# Mutations in a minibinder directed at a biliverdin-producing heme oxygenase

Target, a biliverdin-producing heme oxygenase from Alphaproteobacteria: MQLLQALREATTPLHEQLDLTVSEHPISTRLGYSRFLHMHASVIPAAESWLIERPEFQTLPDASERLRGKQLKEDLDAFDMSPPSQASMSFLNDDSSVAGICYVLEGSRLGAAHLSSLLKNSGSEYPTAFLRHGRERSLWKSYLTWLGKQDFSPTATETAAQSARLLFEVYLKVLQEHDHNRKLAFGTS

Starting binder, 64 residues: MKNKFFFFFYLYLFFEVWDILKEKAKENGDDDDDEVDKTMDKLYDLAEGGNFEELEKQIKEIKK

Predicted starting complex, target first:
């Protein structure tokens, strides 16, 4: 309870900012979807590379099944995109929180289901292996159950909240960098 | 806000609904977290099944 509440409070203003920034280019458009895929493909593989080396990650139910880097690669290939440069994860170290990082990655699954439905309803034929990953596996629910079994100290709770917050900030930076680079390309063209 | 392409919005919408359900149960003298959990499970299943029209209807009813 206290751990989940701390994660919620630490990330509420950042998730709002991230969602508003993402929505500036509707994902039902080629520009919006390529930007969306680029964002996740810049962040998720690097975060997952850190996660798979953490013993704590292996205690999640279905831990290996939670990884989505493969689905992102499939979608990039199908959308004729090159893999992007990976975002810096320099904030991640041996003391960073698996619970915090997974909160961000697993917490997006409901939104992924919604965006997949939205793309289908818009008539877009975009590749959606990433958005559909884990459907019917109840991965978010099992993460919440796992989170509720954690007995975190106040310091560990603060570290989890900080890890989640910092990962959201990486997402925001990736979008800002992408938008800046796109703006430069159009301004020179 | 409801026309925006939110990736994390539904997570926080579900937290809001969860808080509302717990408060309503507390106000009615109910201590049964199982009923709140069953309701949340139904909402999760609707989202995972892509039934967002029905999901939004049920959330609106809960917020009344």
């Amino acid at each position: 309870m206290q751990l989940l509440q701390a994660l919620r409070e630490a990330t509420t203003p950042l998730h709002e900012q991230l969602d508003l920034t993402v929505s500036e280019h509707p994902i039902s458009t080629r520009l919006g979807y390529s930007r969306f895929l680029h964002m996740h493909a810049s962040v998720i593989p690097a975060a997952e590379s850190w996660l798979i080396e953490r013993p704590e990650f292996q205690t999640l139910p279905d831990a290996s099944e939670r990884l989505r880097g493969k689905q992102l690669k499939e979608d990039l290939d199908a959308f004729d995109m090159s893999p992007p440069s990976q975002a810096s994860m320099s904030f991640l170290n041996d003391d960073s929180s698996v619970a915090g990082i997974c909160y961000v990655l697993e917490g997006s699954r409901l939104g992924a289901a919604h965006l997949s439905s939205l793309l289908k309803n818009s008539g877009s034929e975009y590749p959606t292996a990433f958005l559909r990953h884990g459907r019917e596996r109840s991965l978010w629910k099992s993460y919440l159950t796992w989170l509720g079994k954690q007995d975190f100290s106040p310091t560990a709770t603060e570290t989890a909240a900080q890890s989640a917050r910092l990962l959201f900030e990486v997402y925001l930076k990736v979008l800002q960098e992408h938008d800046h680079n796109r703006k430069l390309a159009f301004g020179t063209s | 806000m409801k026309n925006k392409f939110f990736f994390f919005f539904y997570l926080y919408l579900f937290f809001e609904v969860w808080d509302i359900l717990k408060e309503k149960a507390k106000e009615n003298g109910d201590d049964d977290d199982d009923e709140v959990d069953k309701t949340m499970d139904k909402l999760y299943d609707l989202a995972e099944g892509g039934n967002f029209e029905e999901l939004e209807k049920q959330i609106k009813e809960i917020k009344k």

The site is a largely helical surface of the target, combining hydrophobic side chains with polar ones such as Arg8, His15 and Asp19. The binder meets it with an N-terminal loop and three helices. All structures and outcomes here are computed, and none has been tested by experiment. Each trial adds two mutations to the baseline, the best design up to that point.

## The first and second helices

In trial 1, the binder variant with phenylalanine 8 to methionine and tyrosine 44 to aspartate is predicted to lose affinity. Phe8, in the first helix, sits among target His15, Leu18, Val104, Gly107, Ser108 and Phe168; methionine retains only His15 from this pocket. In the second helix, Asp44 forms a salt bridge with target Arg135 and a hydrogen bond to Trp140, but gives up the tyrosine's contacts with Leu110 and Lys141. The binder also shifts, and the new polar bonds apparently cannot replace the aromatic packing.

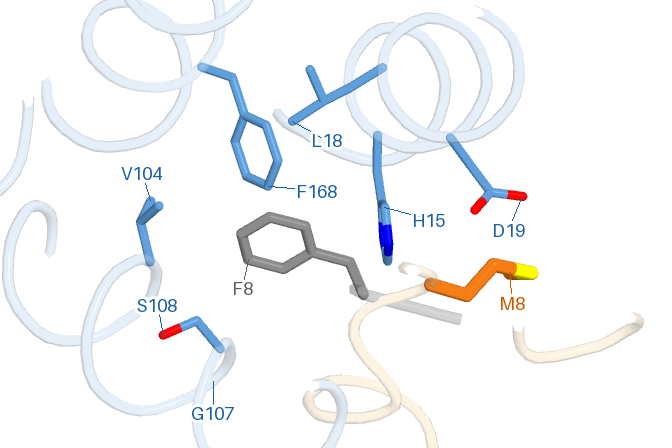
Phenylalanine 8 to methionine near target His15, Val104 and Phe168, with the old side chain gray, the new one orange and target residues blue. Only one of the repeated predictions is pictured each time, with dashes for its possible hydrogen bonds; some don't hold up in repeat predictions, and the text doesn't count them.

In trial 2, tyrosine 44 to alanine with aspartate 45 to proline disfavors predicted binding. The variant cannot be placed on the target with confidence, so its contacts are unknown. Alanine removes the ring that lay against target Leu110, Trp140 and Lys141. Asp45 had no stable contact, but proline there may distort the second helix.

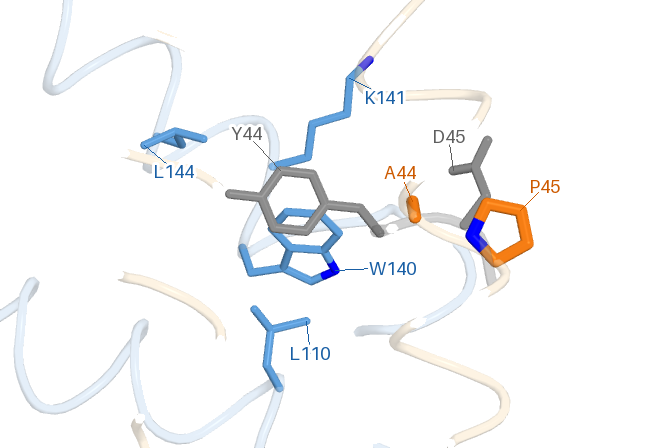
Tyrosine 44 to alanine and aspartate 45 to proline, with target Leu110, Trp140 and Lys141.

In trial 3, phenylalanine 8 to isoleucine with binder aspartate 19 to glutamate is expected to weaken the complex. Ile8 reaches only target His15 and Phe168, and Glu19, although still acidic, loses the first helix's salt bridge to target Arg8. The binder moves, and its Phe7 loses part of its packing. Either mutation could be responsible.

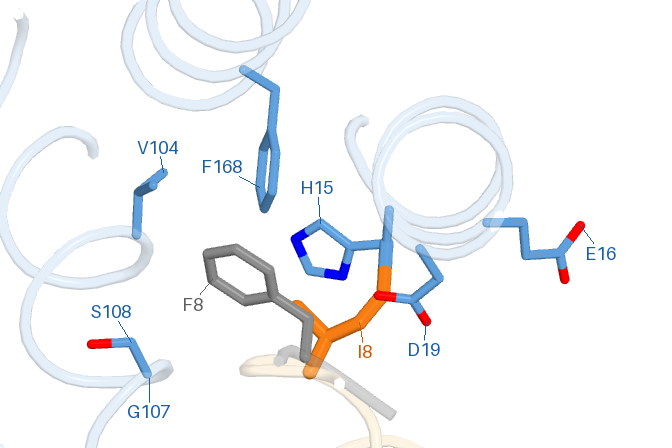
Phenylalanine 8 to isoleucine, with target His15, Val104 and Phe168.

## The N-terminal loop and the later helices

In trial 4, the variant with phenylalanine 5 to proline and alanine 47 to valine gains predicted affinity and becomes the baseline. Proline gives up the loop's contacts with target Pro26, Ile27 and Leu118, though it may stiffen the backbone. In the second helix, valine rests against target Leu110, which alanine only grazed, and binder Tyr44 gains a hydrogen bond to target Trp140. Better coverage of Leu110 is a plausible cause, but the two mutations are not separated.

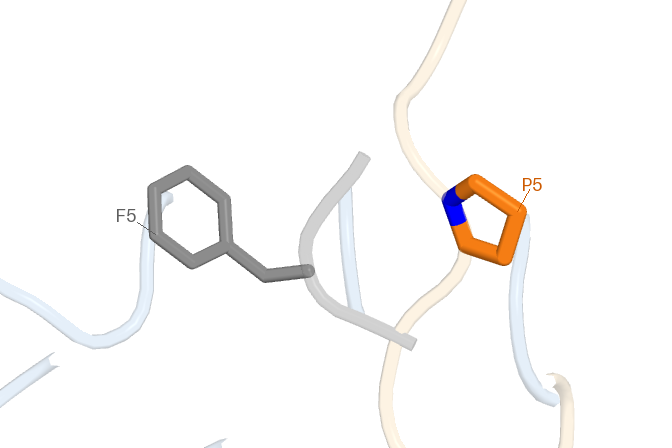
Phenylalanine 5 to proline, with the old binder overlaid on the new pose and no target residue near enough to draw.

In trial 5, phenylalanine 7 to isoleucine with glycine 49 to serine favors modelled binding, and both mutations are carried forward. Ile7 keeps the backbone hydrogen bond to target Asp19 and the contacts with Phe36 and Ser108, while exchanging His40, Gly111, Ala112 and Leu115 for Val22 and Met39. Ser49 makes no lasting contact, but replacing a flexible glycine may steady the second helix.

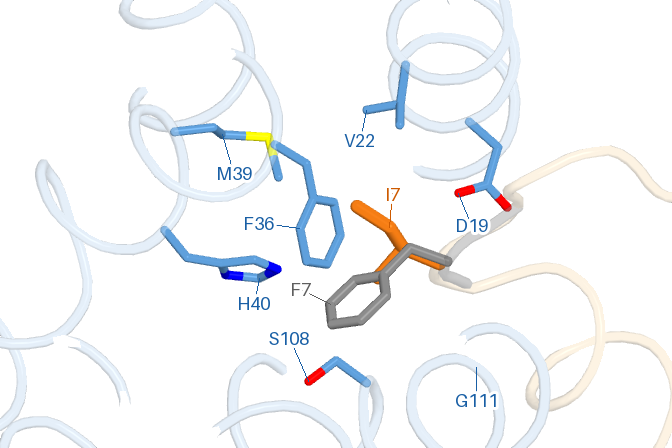
Phenylalanine 7 to isoleucine, with target Val22, Phe36, Met39 and Ser108.

In trial 6, phenylalanine 6 to tyrosine with phenylalanine 52 to tryptophan is expected to weaken the complex greatly. Tyr6 touches target Asp19 and Ser23 as before. Trp52, in the third helix, keeps target Ala113 and His114 but loses Ser117, and binder Glu48 loses its hydrogen bond to the backbone of target Glu136. The larger ring may fit poorly, although these modest changes do not explain so large an effect.

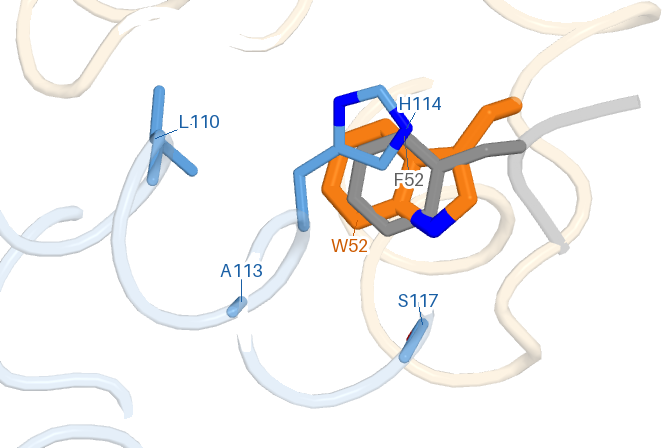
Phenylalanine 52 to tryptophan, with target Ala113, His114 and Ser117.

In trial 7, the variant with proline 5 to phenylalanine and phenylalanine 9 to tyrosine roughly keeps its predicted affinity, and the baseline stands. Pro5 now lies by target Ser23 and Ile27, whereas phenylalanine spreads across Pro26, Ile27, Ser28, Leu115 and Leu118. Tyr9 preserves a backbone hydrogen bond to target Asp19. A broader footprint at position 5 thus brings no evident benefit.

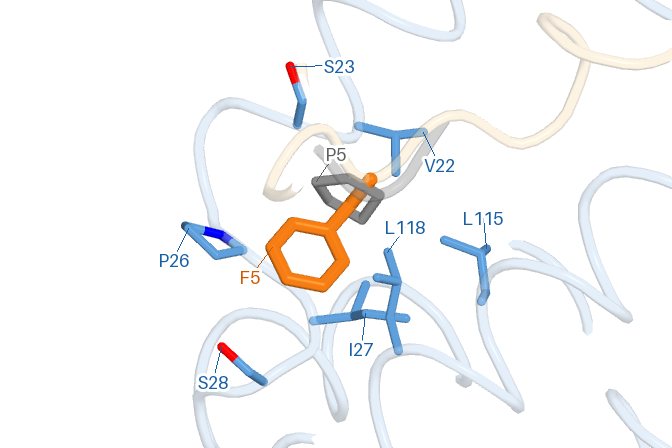
Proline 5 to phenylalanine, with target Pro26, Ile27, Leu115 and Leu118.

In trial 8, tyrosine 10 to aspartate with phenylalanine 52 to aspartate strongly disfavors predicted binding. Both rings lay against target His114. Asp10, in the first helix, contacts target Leu110 instead, while Asp52 hydrogen-bonds to His114 but leaves Ala113 and Ser117. Binder Ile7 also loses its bond to target Asp19. Carboxylates are costly to strip of water and probably cover this surface poorly.

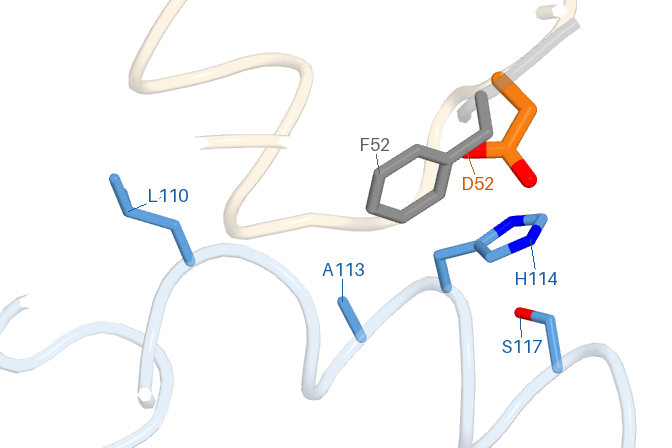
Phenylalanine 52 to aspartate, with target Ala113, His114 and Ser117.

In trial 9, isoleucine 7 to methionine with tyrosine 44 to asparagine is expected to weaken the complex greatly. Met7 leaves target Val22 and Met39 for His40 and Leu115, and adds a backbone hydrogen bond with Gly111. Asn44 only brushes target Leu110, Trp140 and Lys141, and lacks the tyrosine's hydrogen bond to Trp140. Since methionine remains well engaged, the missing ring is the likelier cause.

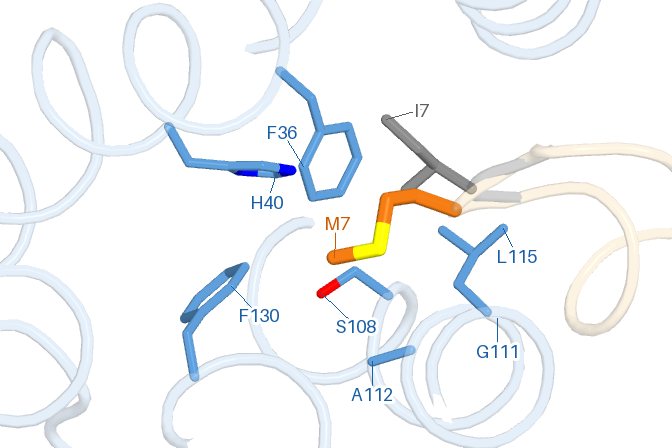
Isoleucine 7 to methionine, with target Phe36, His40, Gly111 and Leu115.

## The loop and the face of the first helix

In trial 10, the variant with isoleucine 7 to proline and tyrosine 12 to arginine loses predicted affinity. Pro7 touches only target Asp19 and, lacking an amide hydrogen, no longer bonds to it. Arg12, in the first helix, forms a salt bridge with that aspartate but forfeits the tyrosine's hydrogen bonds to target Thr11 and Tyr103. The new charge pair does not appear to offset the combined losses.

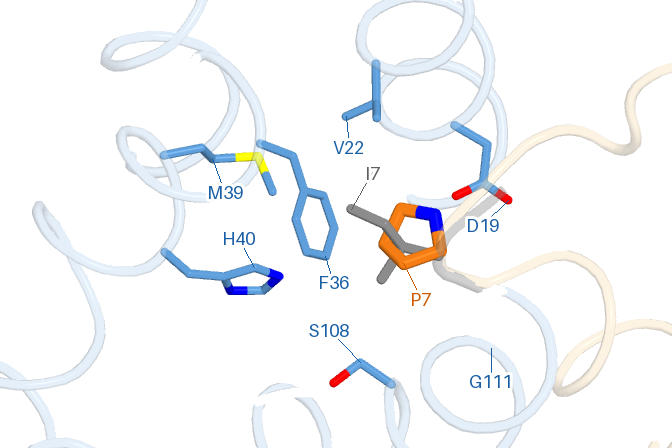
Isoleucine 7 to proline, with target Asp19, Val22, Phe36 and Met39.

In trial 11, lysine 4 to alanine with leucine 11 to phenylalanine disfavors modelled binding. Loop position 4 makes only glancing contact with either side chain. In the first helix, Phe11 keeps target Gly107 and Trp140 but trades Leu110 for Tyr103, and nearby binder Phe15 loses Trp140. The ring may crowd a space that leucine already fills, though the lysine's removal could also contribute.

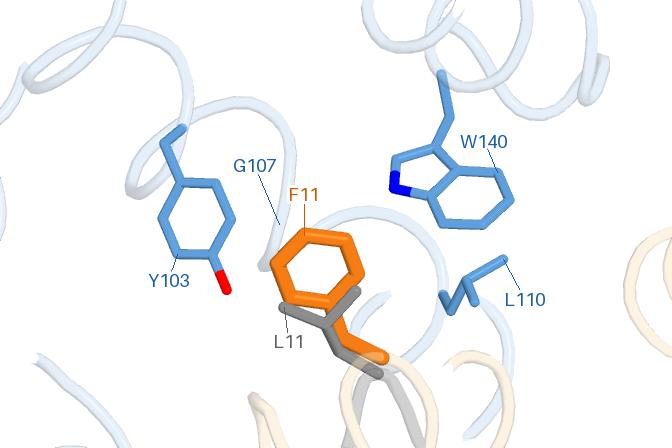
Leucine 11 to phenylalanine, with target Tyr103, Gly107, Leu110 and Trp140.

In trial 12, proline 5 to methionine with isoleucine 7 to methionine is expected to leave the complex essentially unchanged, and neither is kept. Met5 leaves target Ser23 and reaches Leu115 and Leu118. Met7 holds the bond to target Asp19 and swaps Val22 and Met39 for Ala112 and Phe130. This tolerance of Met7 further implicates the replacement of Tyr44 in trial 9.

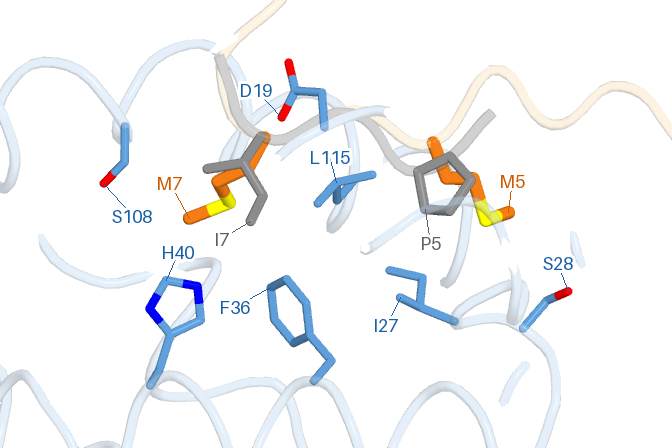
Isoleucine 7 to methionine and proline 5 to methionine, with target Ile27, Phe36, Ser108 and Leu115.

In trial 13, the variant with phenylalanine 6 to leucine and aspartate 41 to asparagine keeps about the same predicted affinity, so the baseline stays. Leu6 merely skims the target where phenylalanine lay against Asp19 and Ser23. Asn41, in the second helix, gives up a salt bridge to target Lys141. Neither that ring nor that charge pair seems essential.

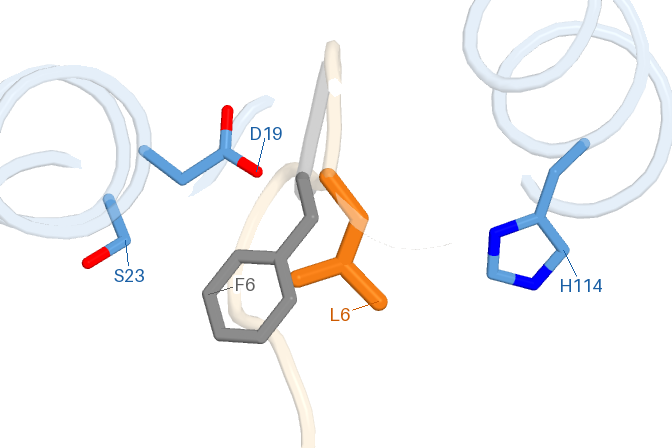
Phenylalanine 6 to leucine, with target Asp19, Ser23 and His114.

In trial 14, tyrosine 12 to asparagine with valine 47 to alanine disfavors predicted binding. Asn12 hydrogen-bonds to target His15 but no longer to Thr11 or Tyr103, probably because it is too short. Ala47 restores the starting residue and loosens the contact with target Leu110. Both changes plausibly contribute.

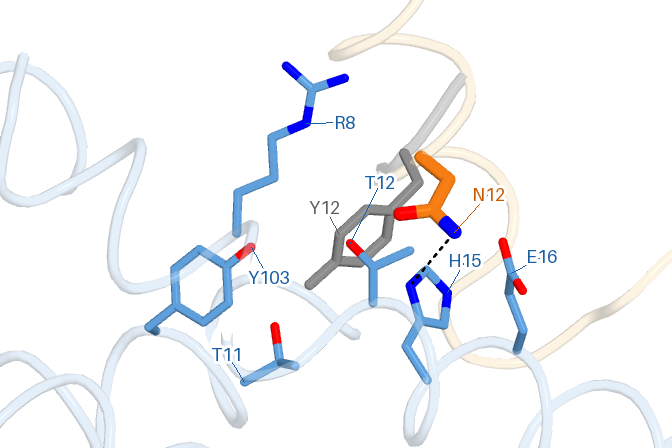
Tyrosine 12 to asparagine, with target Thr11, His15 and Tyr103.

In trial 15, tyrosine 12 to methionine with phenylalanine 15 to methionine is expected to weaken the complex greatly. Met12 contacts target Arg8, Thr12 and His15 but has no hydroxyl for Thr11 and Tyr103. One helical turn along, Met15 exchanges target Arg8 and Trp140 for Leu144 and Leu147. Binder Leu11 and Trp18 also lose contacts, suggesting that flexible chains organize this face less well than rings.

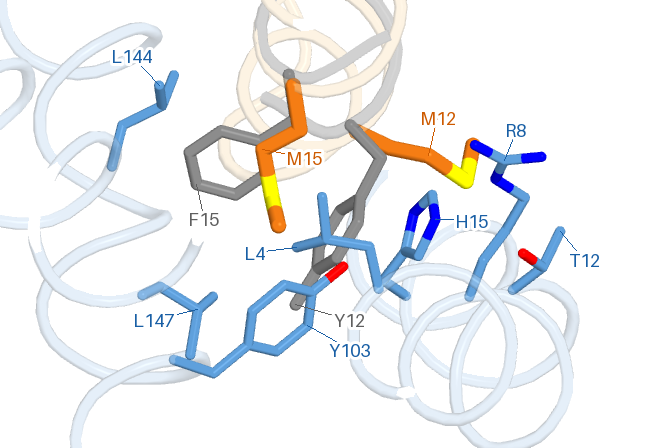
Phenylalanine 15 to methionine and tyrosine 12 to methionine near target Arg8, His15 and Tyr103, with the old binder overlaid on the new pose.

In trial 16, the variant with isoleucine 7 to valine and tyrosine 44 to lysine loses much of its predicted affinity. Val7 retains only target Asp19. Lys44 still lies along target Leu110 and Trp140, but loses the hydrogen bond to Trp140 and the contact with Lys141, whose like charge may repel it. The binder shifts, and its Phe9, Tyr10 and Leu11 each lose an interaction.

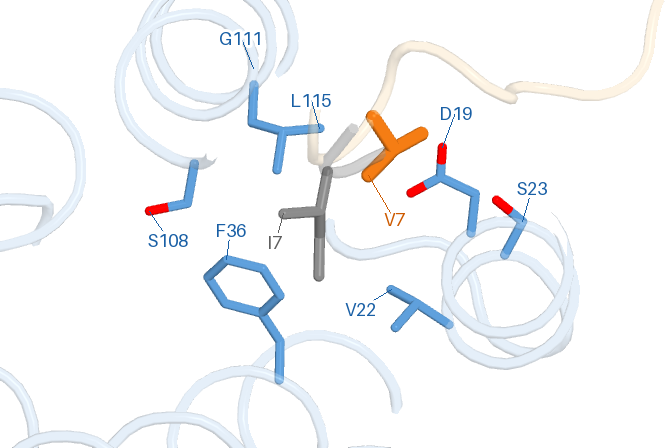
Isoleucine 7 to valine, with target Asp19, Val22, Phe36 and Ser108.

In trial 17, leucine 11 to alanine with tyrosine 12 to leucine disfavors modelled binding. Ala11 stays beside target Gly107 and Trp140 but falls short of Leu110. Leu12 keeps target His15 without bonding to Thr11 or Tyr103. Both substitutions tried at position 11 lose Leu110, and all those at position 12 lose the tyrosine's hydrogen bonds, which suggests that these interactions matter.

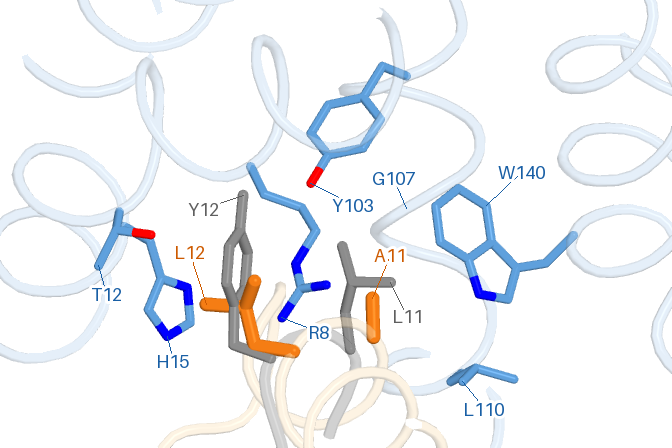
Leucine 11 to alanine and tyrosine 12 to leucine, with target His15, Tyr103, Leu110 and Trp140.

In trial 18, phenylalanine 6 to aspartate with isoleucine 7 to proline is expected to strengthen the complex, and the variant becomes the baseline. Asp6 hydrogen-bonds to target His15, despite lying close to the like-charged Asp19, and Pro7 settles against target Met39 and His40. Binder residues 7 to 9 lose their backbone bonds to target Asp19, which instead takes a salt bridge and a hydrogen bond from binder Lys4. Binder Asn3 gains a backbone bond with target Ile27. Pro7 also featured in the loss in trial 10, so its value may depend on this rearranged loop or on retaining Tyr12.

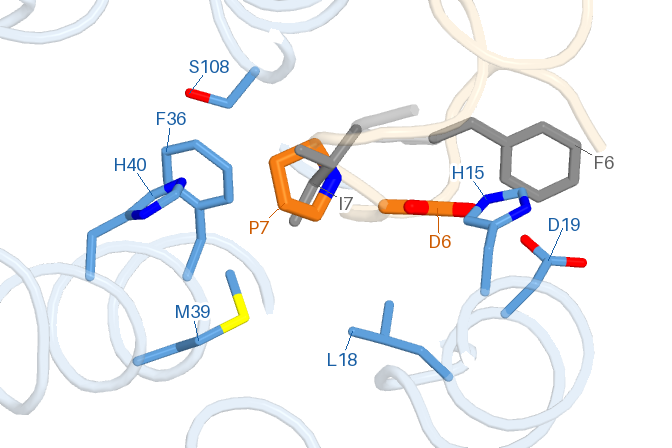
Isoleucine 7 to proline and phenylalanine 6 to aspartate, with target His15, Asp19, Met39 and His40.

## The interface as a whole

The trial 18 design is the best overall, with a confidently modelled interface and predicted binding far better than at the start. It carries Pro5, Asp6, Pro7, Val47 and Ser49.

Final binder: MKNKPDPFFYLYLFFEVWDILKEKAKENGDDDDDEVDKTMDKLYDLVESGNFEELEKQIKEIKK

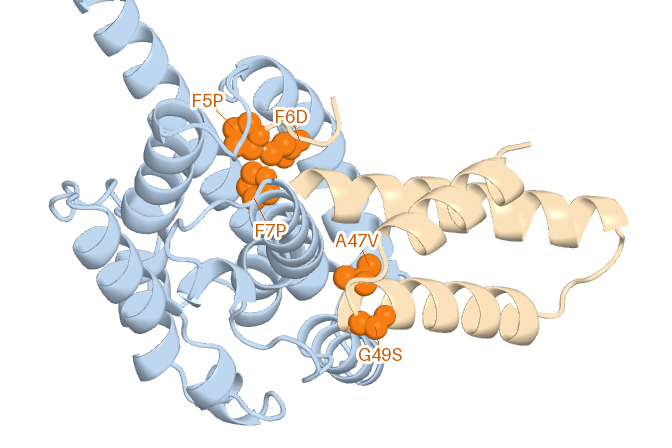
The final complex, with the target pale blue, the binder pale orange and side chains that differ from the start as orange spheres.

Because mutations come in pairs, preferences at single positions are inferences. The predictions favor an aromatic face on the binder's first helix: Phe8 in the pocket lined by target Leu18, Val104 and Phe168, Tyr12 bonding to Thr11 and Tyr103, and Phe15 against Leu4 and Arg8. Binder Asp19 adds a salt bridge to that arginine. Around target Leu110 and Trp140, they favor mid-sized aliphatic residues at binder positions 11 and 47 and tyrosine at 44, while binder Tyr10 and Phe52 cover target His114.

The loop is more permissive. It need not be aromatic at positions 5 to 7, and the favored version combines prolines with polar bonds to target His15, Asp19 and Ile27. The changes to avoid, according to the predictions, are replacing the helical aromatics with small, flexible or charged side chains, even where a new salt bridge forms, and enlarging Leu11 or Phe52.